# Antibody substitutions against a phosphopantetheine-binding protein

The target is a phosphopantetheine-binding protein from Betaproteobacteria.

Target sequence: MDSIGLIREFLEERLGVAPETVVAEAPLGELGVDSLMMLELIFEFEDRFGVKLSKDLKSPRTVGEMVSLMDRLRSQQP

Starting Fv, with heavy (HC) and light (LC) chains each numbered sequentially: VH: EVQLVESGGGLVKPGGSLKLSCAASGFTFSDYGMSWVRQTPEKRLEWVAMIILGDDDKYYPDSVKGRFTISRDNAKNTLYLQMSSLRSEDTAMYYCARLGKHSPLEYWGQGTLVTVSA VL: DIQMTQSPASQSASLGESVTITCLASQTIQKNLAWYQQKPGKSPQLLIYAADKLADGVPSRFSGSGSGTKFSFKISSLQAEDFVSYYCQQSATSPFTFGGGTKLEIK

All structures and binding effects here are computed predictions that experiments would need to confirm.

## HC M50L/I52Y

Q: Is HC M50L/I52Y worth synthesizing for tighter binding?

A: No, it is predicted to bind far worse than the starting design. HC I52 originally rests against target S35, L36 and L39, while HC M50 grazes L36. The variant cannot be placed reliably. Tyrosine may be too bulky here, though either substitution could be responsible.

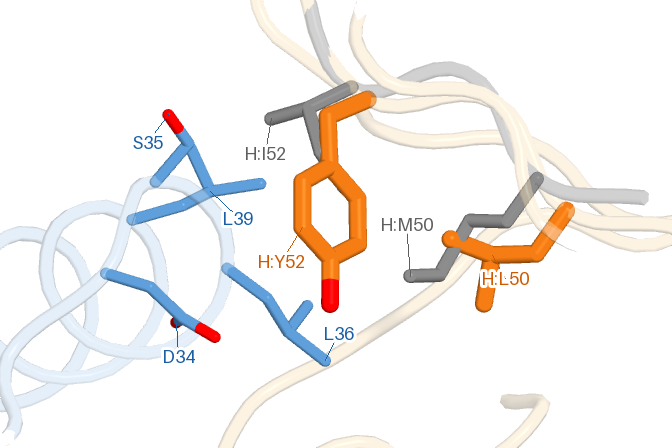
HC M50L/I52Y near target S35, L36 and L39, with old side chains gray, new ones orange and target residues blue. Dashes in these pictures mark polar contacts in a single prediction; the discussion ignores those that don't recur across predictions.

## HC K101R/S103A and LC K31V

Q: Does HC K101R/S103A with LC K31V hurt or help binding?

A: Neither, by prediction, so the starting design stays. HC R101 keeps lysine's contact with target F43 and salt bridge to D47, and adds a bridge to E46. HC A103 loses serine's hydrogen bonds to target E40, HC H102 gains one to D47, and LC V31 brushes E13. Gains and losses may cancel.

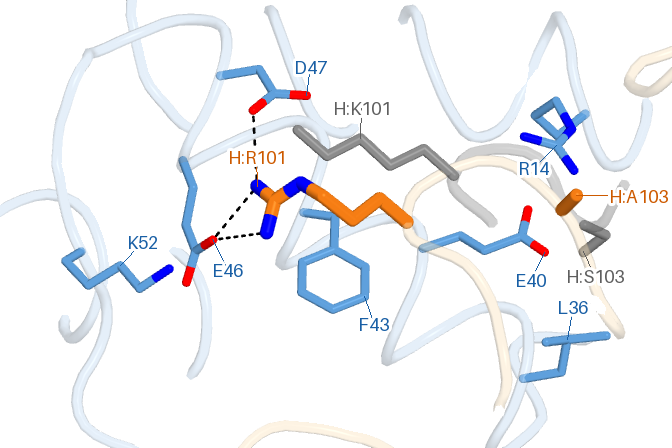
HC K101R/S103A with target E40, F43, E46 and D47.

## LC Q30E

Q: Consider LC Q30E. Does it raise, lower or preserve binding?

A: It lowers predicted binding sharply and is dropped. LC Q30 lies against target G16, whereas the glutamate design has no dependable binding geometry. The two side chains are similar in size, so repulsion from nearby target E12 and E13 is a plausible cause.

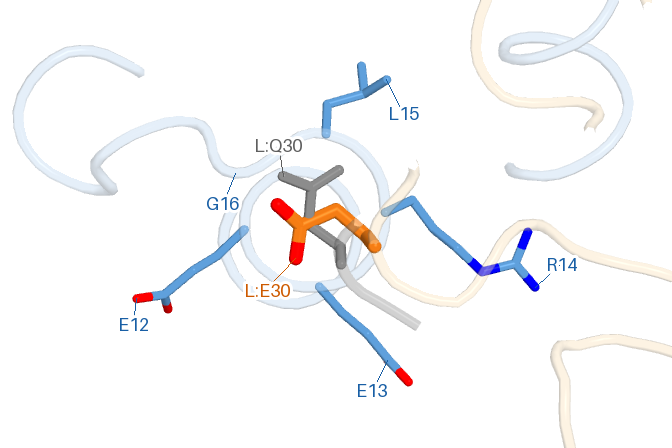
LC Q30E beside target E12, E13 and G16.

## HC Y59I/L99F

Q: If tighter binding is the goal, is HC Y59I/L99F worth making?

A: No, it is expected to bind worse. In the starting design, HC Y59 skims target D34 and S35, and HC L99 skims L36. The variant's placement is uncertain, and these light contacts do not explain the loss.

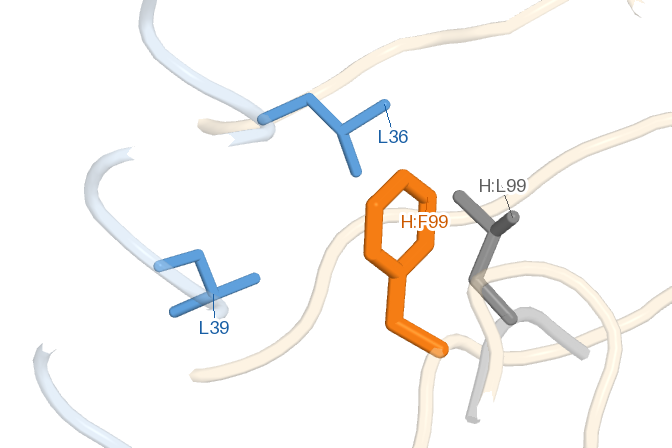
HC L99F near target L36 and L39.

## LC Q30R

Q: Does LC Q30R hurt or help?

A: It helps predicted binding, giving the best design so far. Arginine keeps the contact with target G16, adds one with L15 and hydrogen-bonds to the R14 backbone. Its positive charge may also suit target E12 and E13, consistent with glutamate's opposite effect, although no salt bridge appears.

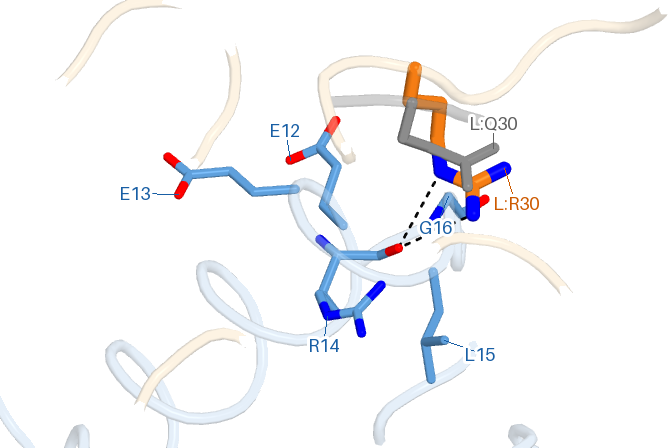
LC Q30R beside target R14, L15 and G16.

## HC G33R/S103K

Q: Does HC G33R/S103K raise, lower or preserve binding?

A: It greatly lowers modelled binding relative to the best design so far. HC G33 sits just within reach of target L39, and HC S103 hydrogen-bonds to E40. No convincing complex emerges with the substitutions, perhaps because long, charged side chains crowd positions that held small ones.

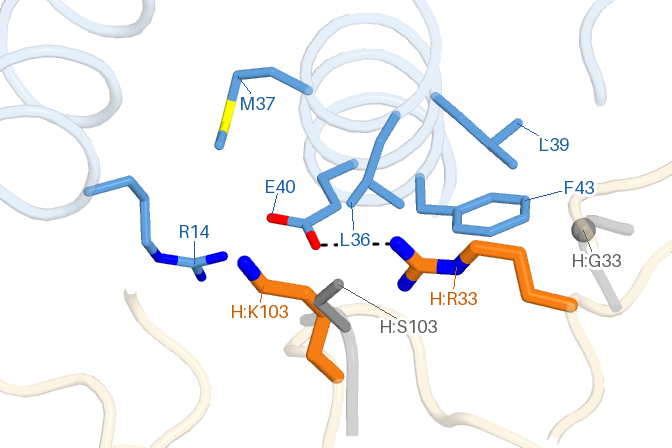
HC G33R/S103K with target L36, L39 and E40.

## HC D31G/Y59F

Q: Does HC D31G/Y59F merit synthesis as a tighter binder?

A: No, its predicted binding is far weaker. Glycine removes the HC D31 side chain, which forms a salt bridge with target K52 and leans on K55. Phenylalanine removes the hydroxyl of HC Y59, which only grazes target S35. Losing the charge pair may matter more, but the variant has no reliable pose and neither substitution is tested alone.

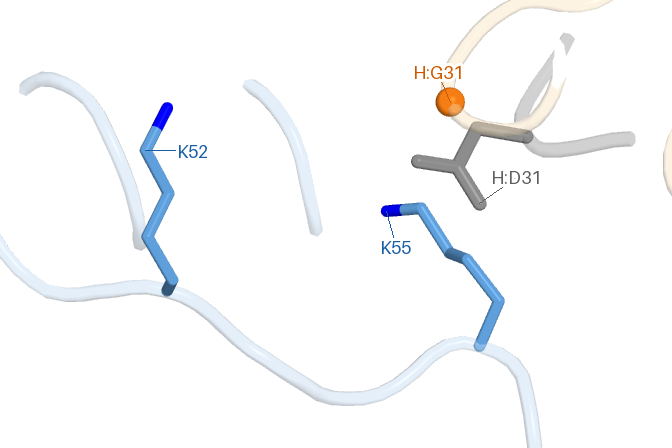
HC D31G with target K52 and K55.

## LC R30Y

Q: Is LC R30Y a help or a hindrance to binding?

A: A hindrance, by prediction, so arginine stays. Tyrosine still lies against target L15 and G16 but lacks the hydrogen bond to the R14 backbone. LC N32 also loses its packing against target R14, LC S91 its hydrogen bond to R14, and HC M50 its packing against L36. Covering the surface apparently cannot replace arginine's polar chemistry.

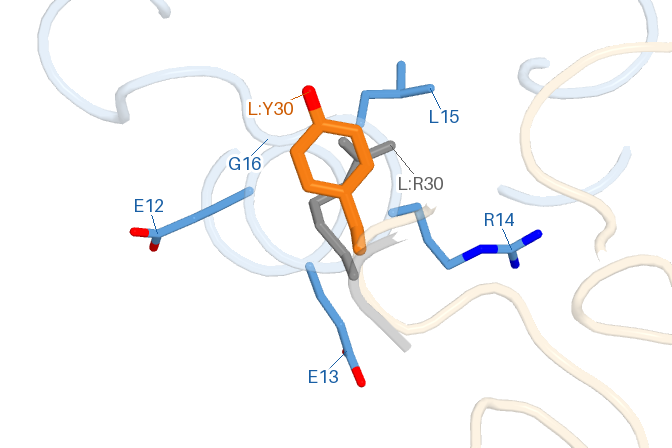
LC R30Y beside target R14, L15 and G16.

## HC I52L/G54D/H102R

Q: Consider HC I52L/G54D/H102R. Does binding rise, fall or hold?

A: Predicted binding rises, and all three substitutions join the best design so far. Where HC H102 only brushes the target, R102 lies against target F10 and forms salt bridges with E13 and E44. HC L52 keeps target S35 and L36 but loses L39, and HC position 54 still makes no lasting contact.

Elsewhere, HC D57 loses its packing against target S35, LC F96 its packing against L36, and HC S103 its backbone hydrogen bond to E40. The new salt bridges plausibly outweigh these losses, though no design isolates their contribution.

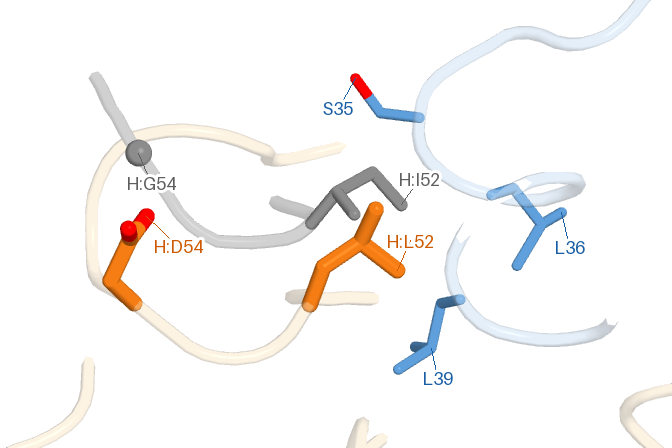
HC I52L/G54D with target S35, L36 and L39.

## HC D55E/P104A

Q: Is HC D55E/P104A worth synthesizing for tighter binding?

A: Yes, it is predicted to bind better and becomes the best design so far. Neither position holds a steady target contact before or after, so contacts do not explain the gain. An effect on loop shape is possible.

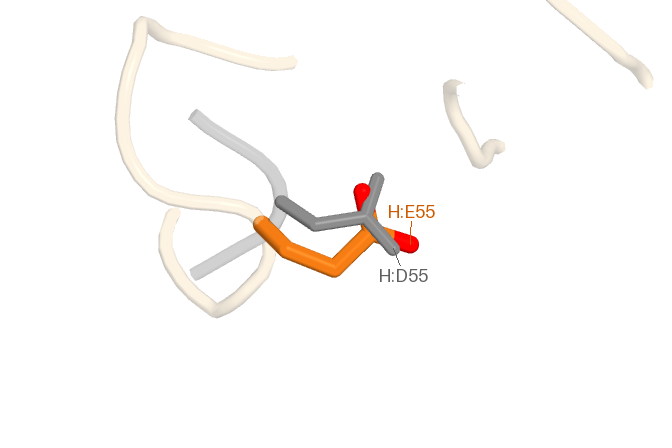
HC D55E, with no target residue close enough to draw.

## LC A92Q

Q: Does LC A92Q hurt or help binding?

A: Neither: computed binding is about the same, and alanine stays. Both side chains merely graze target R14, so glutamine's amide apparently finds no useful partner. Elsewhere, HC D31 stops resting against target K55.

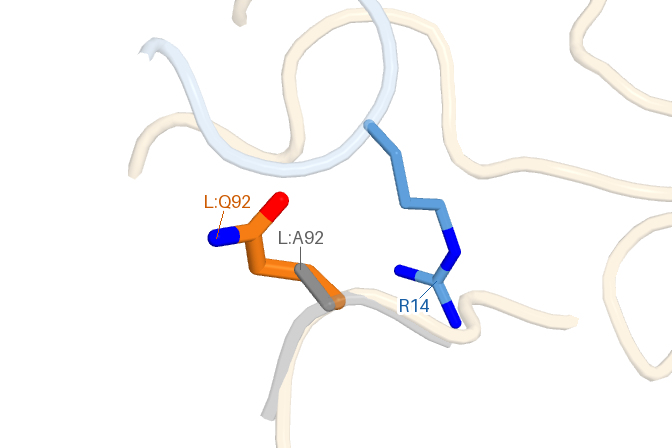
LC A92Q near target R14.

## HC L53F and LC R30F

Q: Does HC L53F with LC R30F raise, lower or preserve binding?

A: It lowers predicted binding, so neither is kept. HC F53 retains contact with target L39, and LC F30 with L15 and G16. LC K31 gains interactions with target E13, including a salt bridge, while HC D31 loses K55. The result echoes LC R30Y, suggesting that arginine is missed, but HC L53F may contribute.

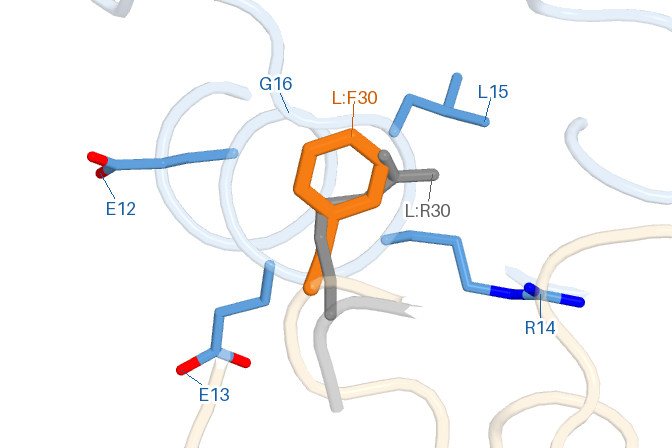
LC R30F beside target E13, L15 and G16.

## HC R102L/S103G

Q: Would HC R102L/S103G be worth making to tighten binding?

A: No, it is expected to bind far worse, and its position on the target is unresolved. Leucine cannot form the salt bridges of HC R102 to target E13 and E44, and glycine lacks the hydroxyl that HC S103 offers E40. This acidic patch probably needs polar partners.

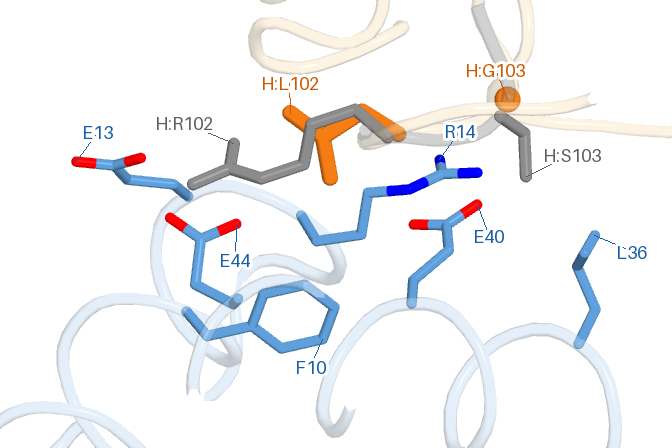
HC R102L/S103G laid onto the earlier design's pose, with target F10, E13, E40 and E44.

## HC L99E

Q: Does HC L99E hurt or help?

A: It hurts predicted binding badly and is discarded. Leucine lightly touches target L36 and F43, while glutamate reaches only F43. HC S103 gains a hydrogen bond to target R14, but the cost of placing a charge beside hydrophobic residues probably dominates.

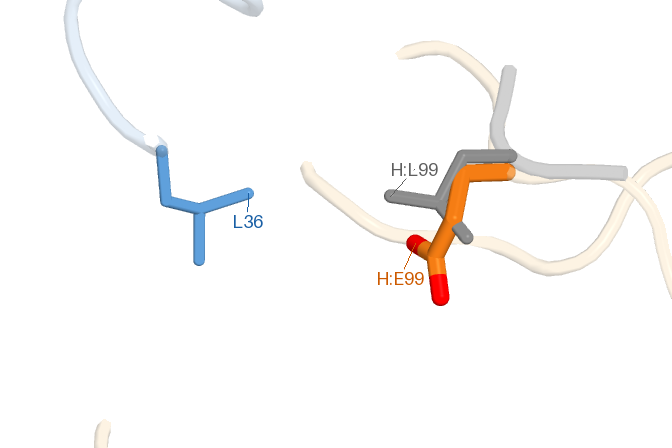
HC L99E near target L36.

## LC S91D

Q: Consider LC S91D. Is binding raised, lowered or preserved?

A: It is predicted to be preserved, and serine stays. Aspartate keeps the backbone hydrogen bond to target R14 and adds a salt bridge with it. That attraction may only repay the cost of stripping water from the charged groups.

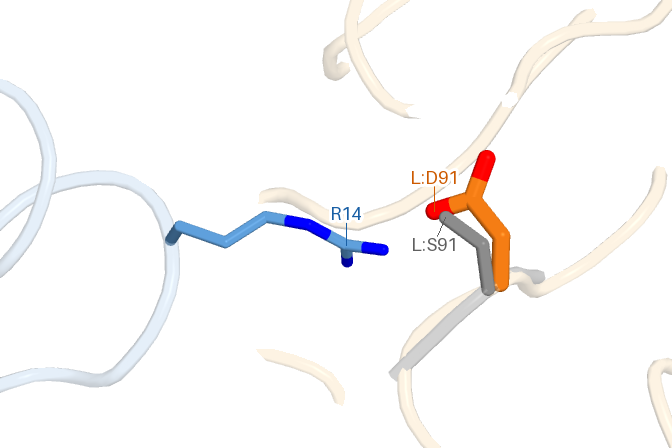
LC S91D with target R14.

## HC L53Y and LC R30N

Q: Is HC L53Y with LC R30N worth synthesizing for tighter binding?

A: No, its modelled binding is weaker. HC Y53 keeps target L39 and adds K55, which HC D31 loses. LC N30 only skims target E13 through G16, where arginine nestles against L15 and G16. New contacts from LC K31 and LC K53 to target E13 do not appear to compensate. Losing arginine's reach and charge is a plausible cause, though the substitutions are not separated.

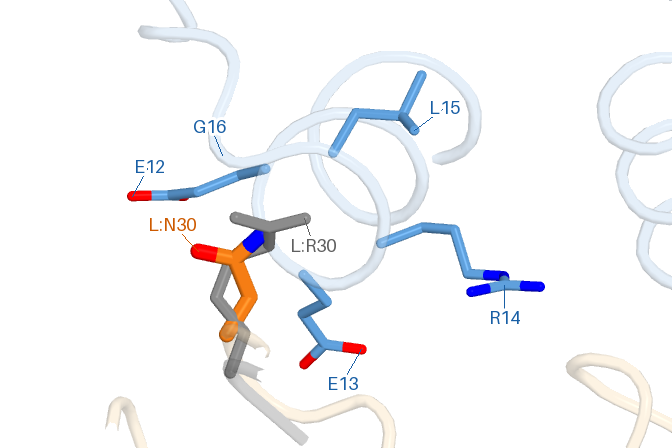
LC R30N beside target E13, R14, L15 and G16.

## HC E55D

Q: Does the reversion HC E55D hurt or help binding?

A: Neither, by prediction, so glutamate stays. Neither acid contacts the target steadily, although LC R30 loses its packing against target G16. Because this design retains HC A104, it points to P104A as the source of the earlier HC D55E/P104A gain, perhaps by freeing the loop from proline's rigidity.

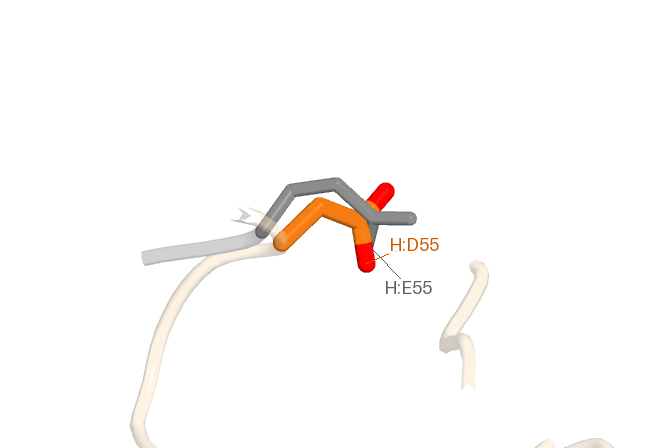
HC E55D, with no target residue near enough to show.

## The best design overall

The best design carries HC I52L/G54D/D55E/H102R/P104A and LC Q30R. It is predicted to bind far better than the starting design, with a confidently modelled interface.

Final sequence: VH: EVQLVESGGGLVKPGGSLKLSCAASGFTFSDYGMSWVRQTPEKRLEWVAMILLDEDDKYYPDSVKGRFTISRDNAKNTLYLQMSSLRSEDTAMYYCARLGKRSALEYWGQGTLVTVSA VL: DIQMTQSPASQSASLGESVTITCLASQTIRKNLAWYQQKPGKSPQLLIYAADKLADGVPSRFSGSGSGTKFSFKISSLQAEDFVSYYCQQSATSPFTFGGGTKLEIK

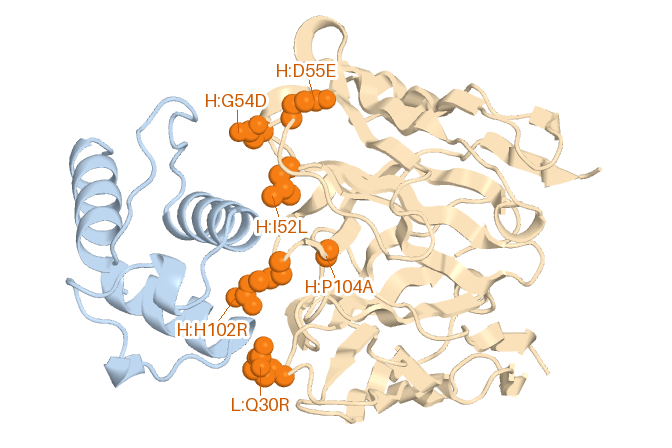
The whole final complex, with the target pale blue, the binder pale orange and side chains that differ from the start as orange spheres.

## What this target wants from a binder

The predictions favor long, positive side chains facing the target's acidic residues. HC R102 bridges target E13 and E44 while resting on F10, and either lysine or arginine at HC 101 pairs with target D47. At LC 30, against target L15 and G16, arginine is the best residue tried. Complementary polar contacts come from HC D31 to target K52, HC S103 to target E40, and LC N32 and LC S91 to target R14.

The favored design covers the hydrophobic patch of target L36, L39 and F43 with aromatic HC Y32 and nonpolar HC M50, L52 and L53, with HC L99 alongside. Alanine appears preferable to proline at HC 104, despite making no steady contact.

The predictions argue most clearly against glutamate at LC 30 or HC 99, and also against tyrosine at LC 30. Combined substitutions suggest avoiding large residues at HC 33 and 103, aromatic rings at HC 52 and 99, and loss of charge at HC 31 or 102. An extra salt bridge alone does not guarantee better predicted binding.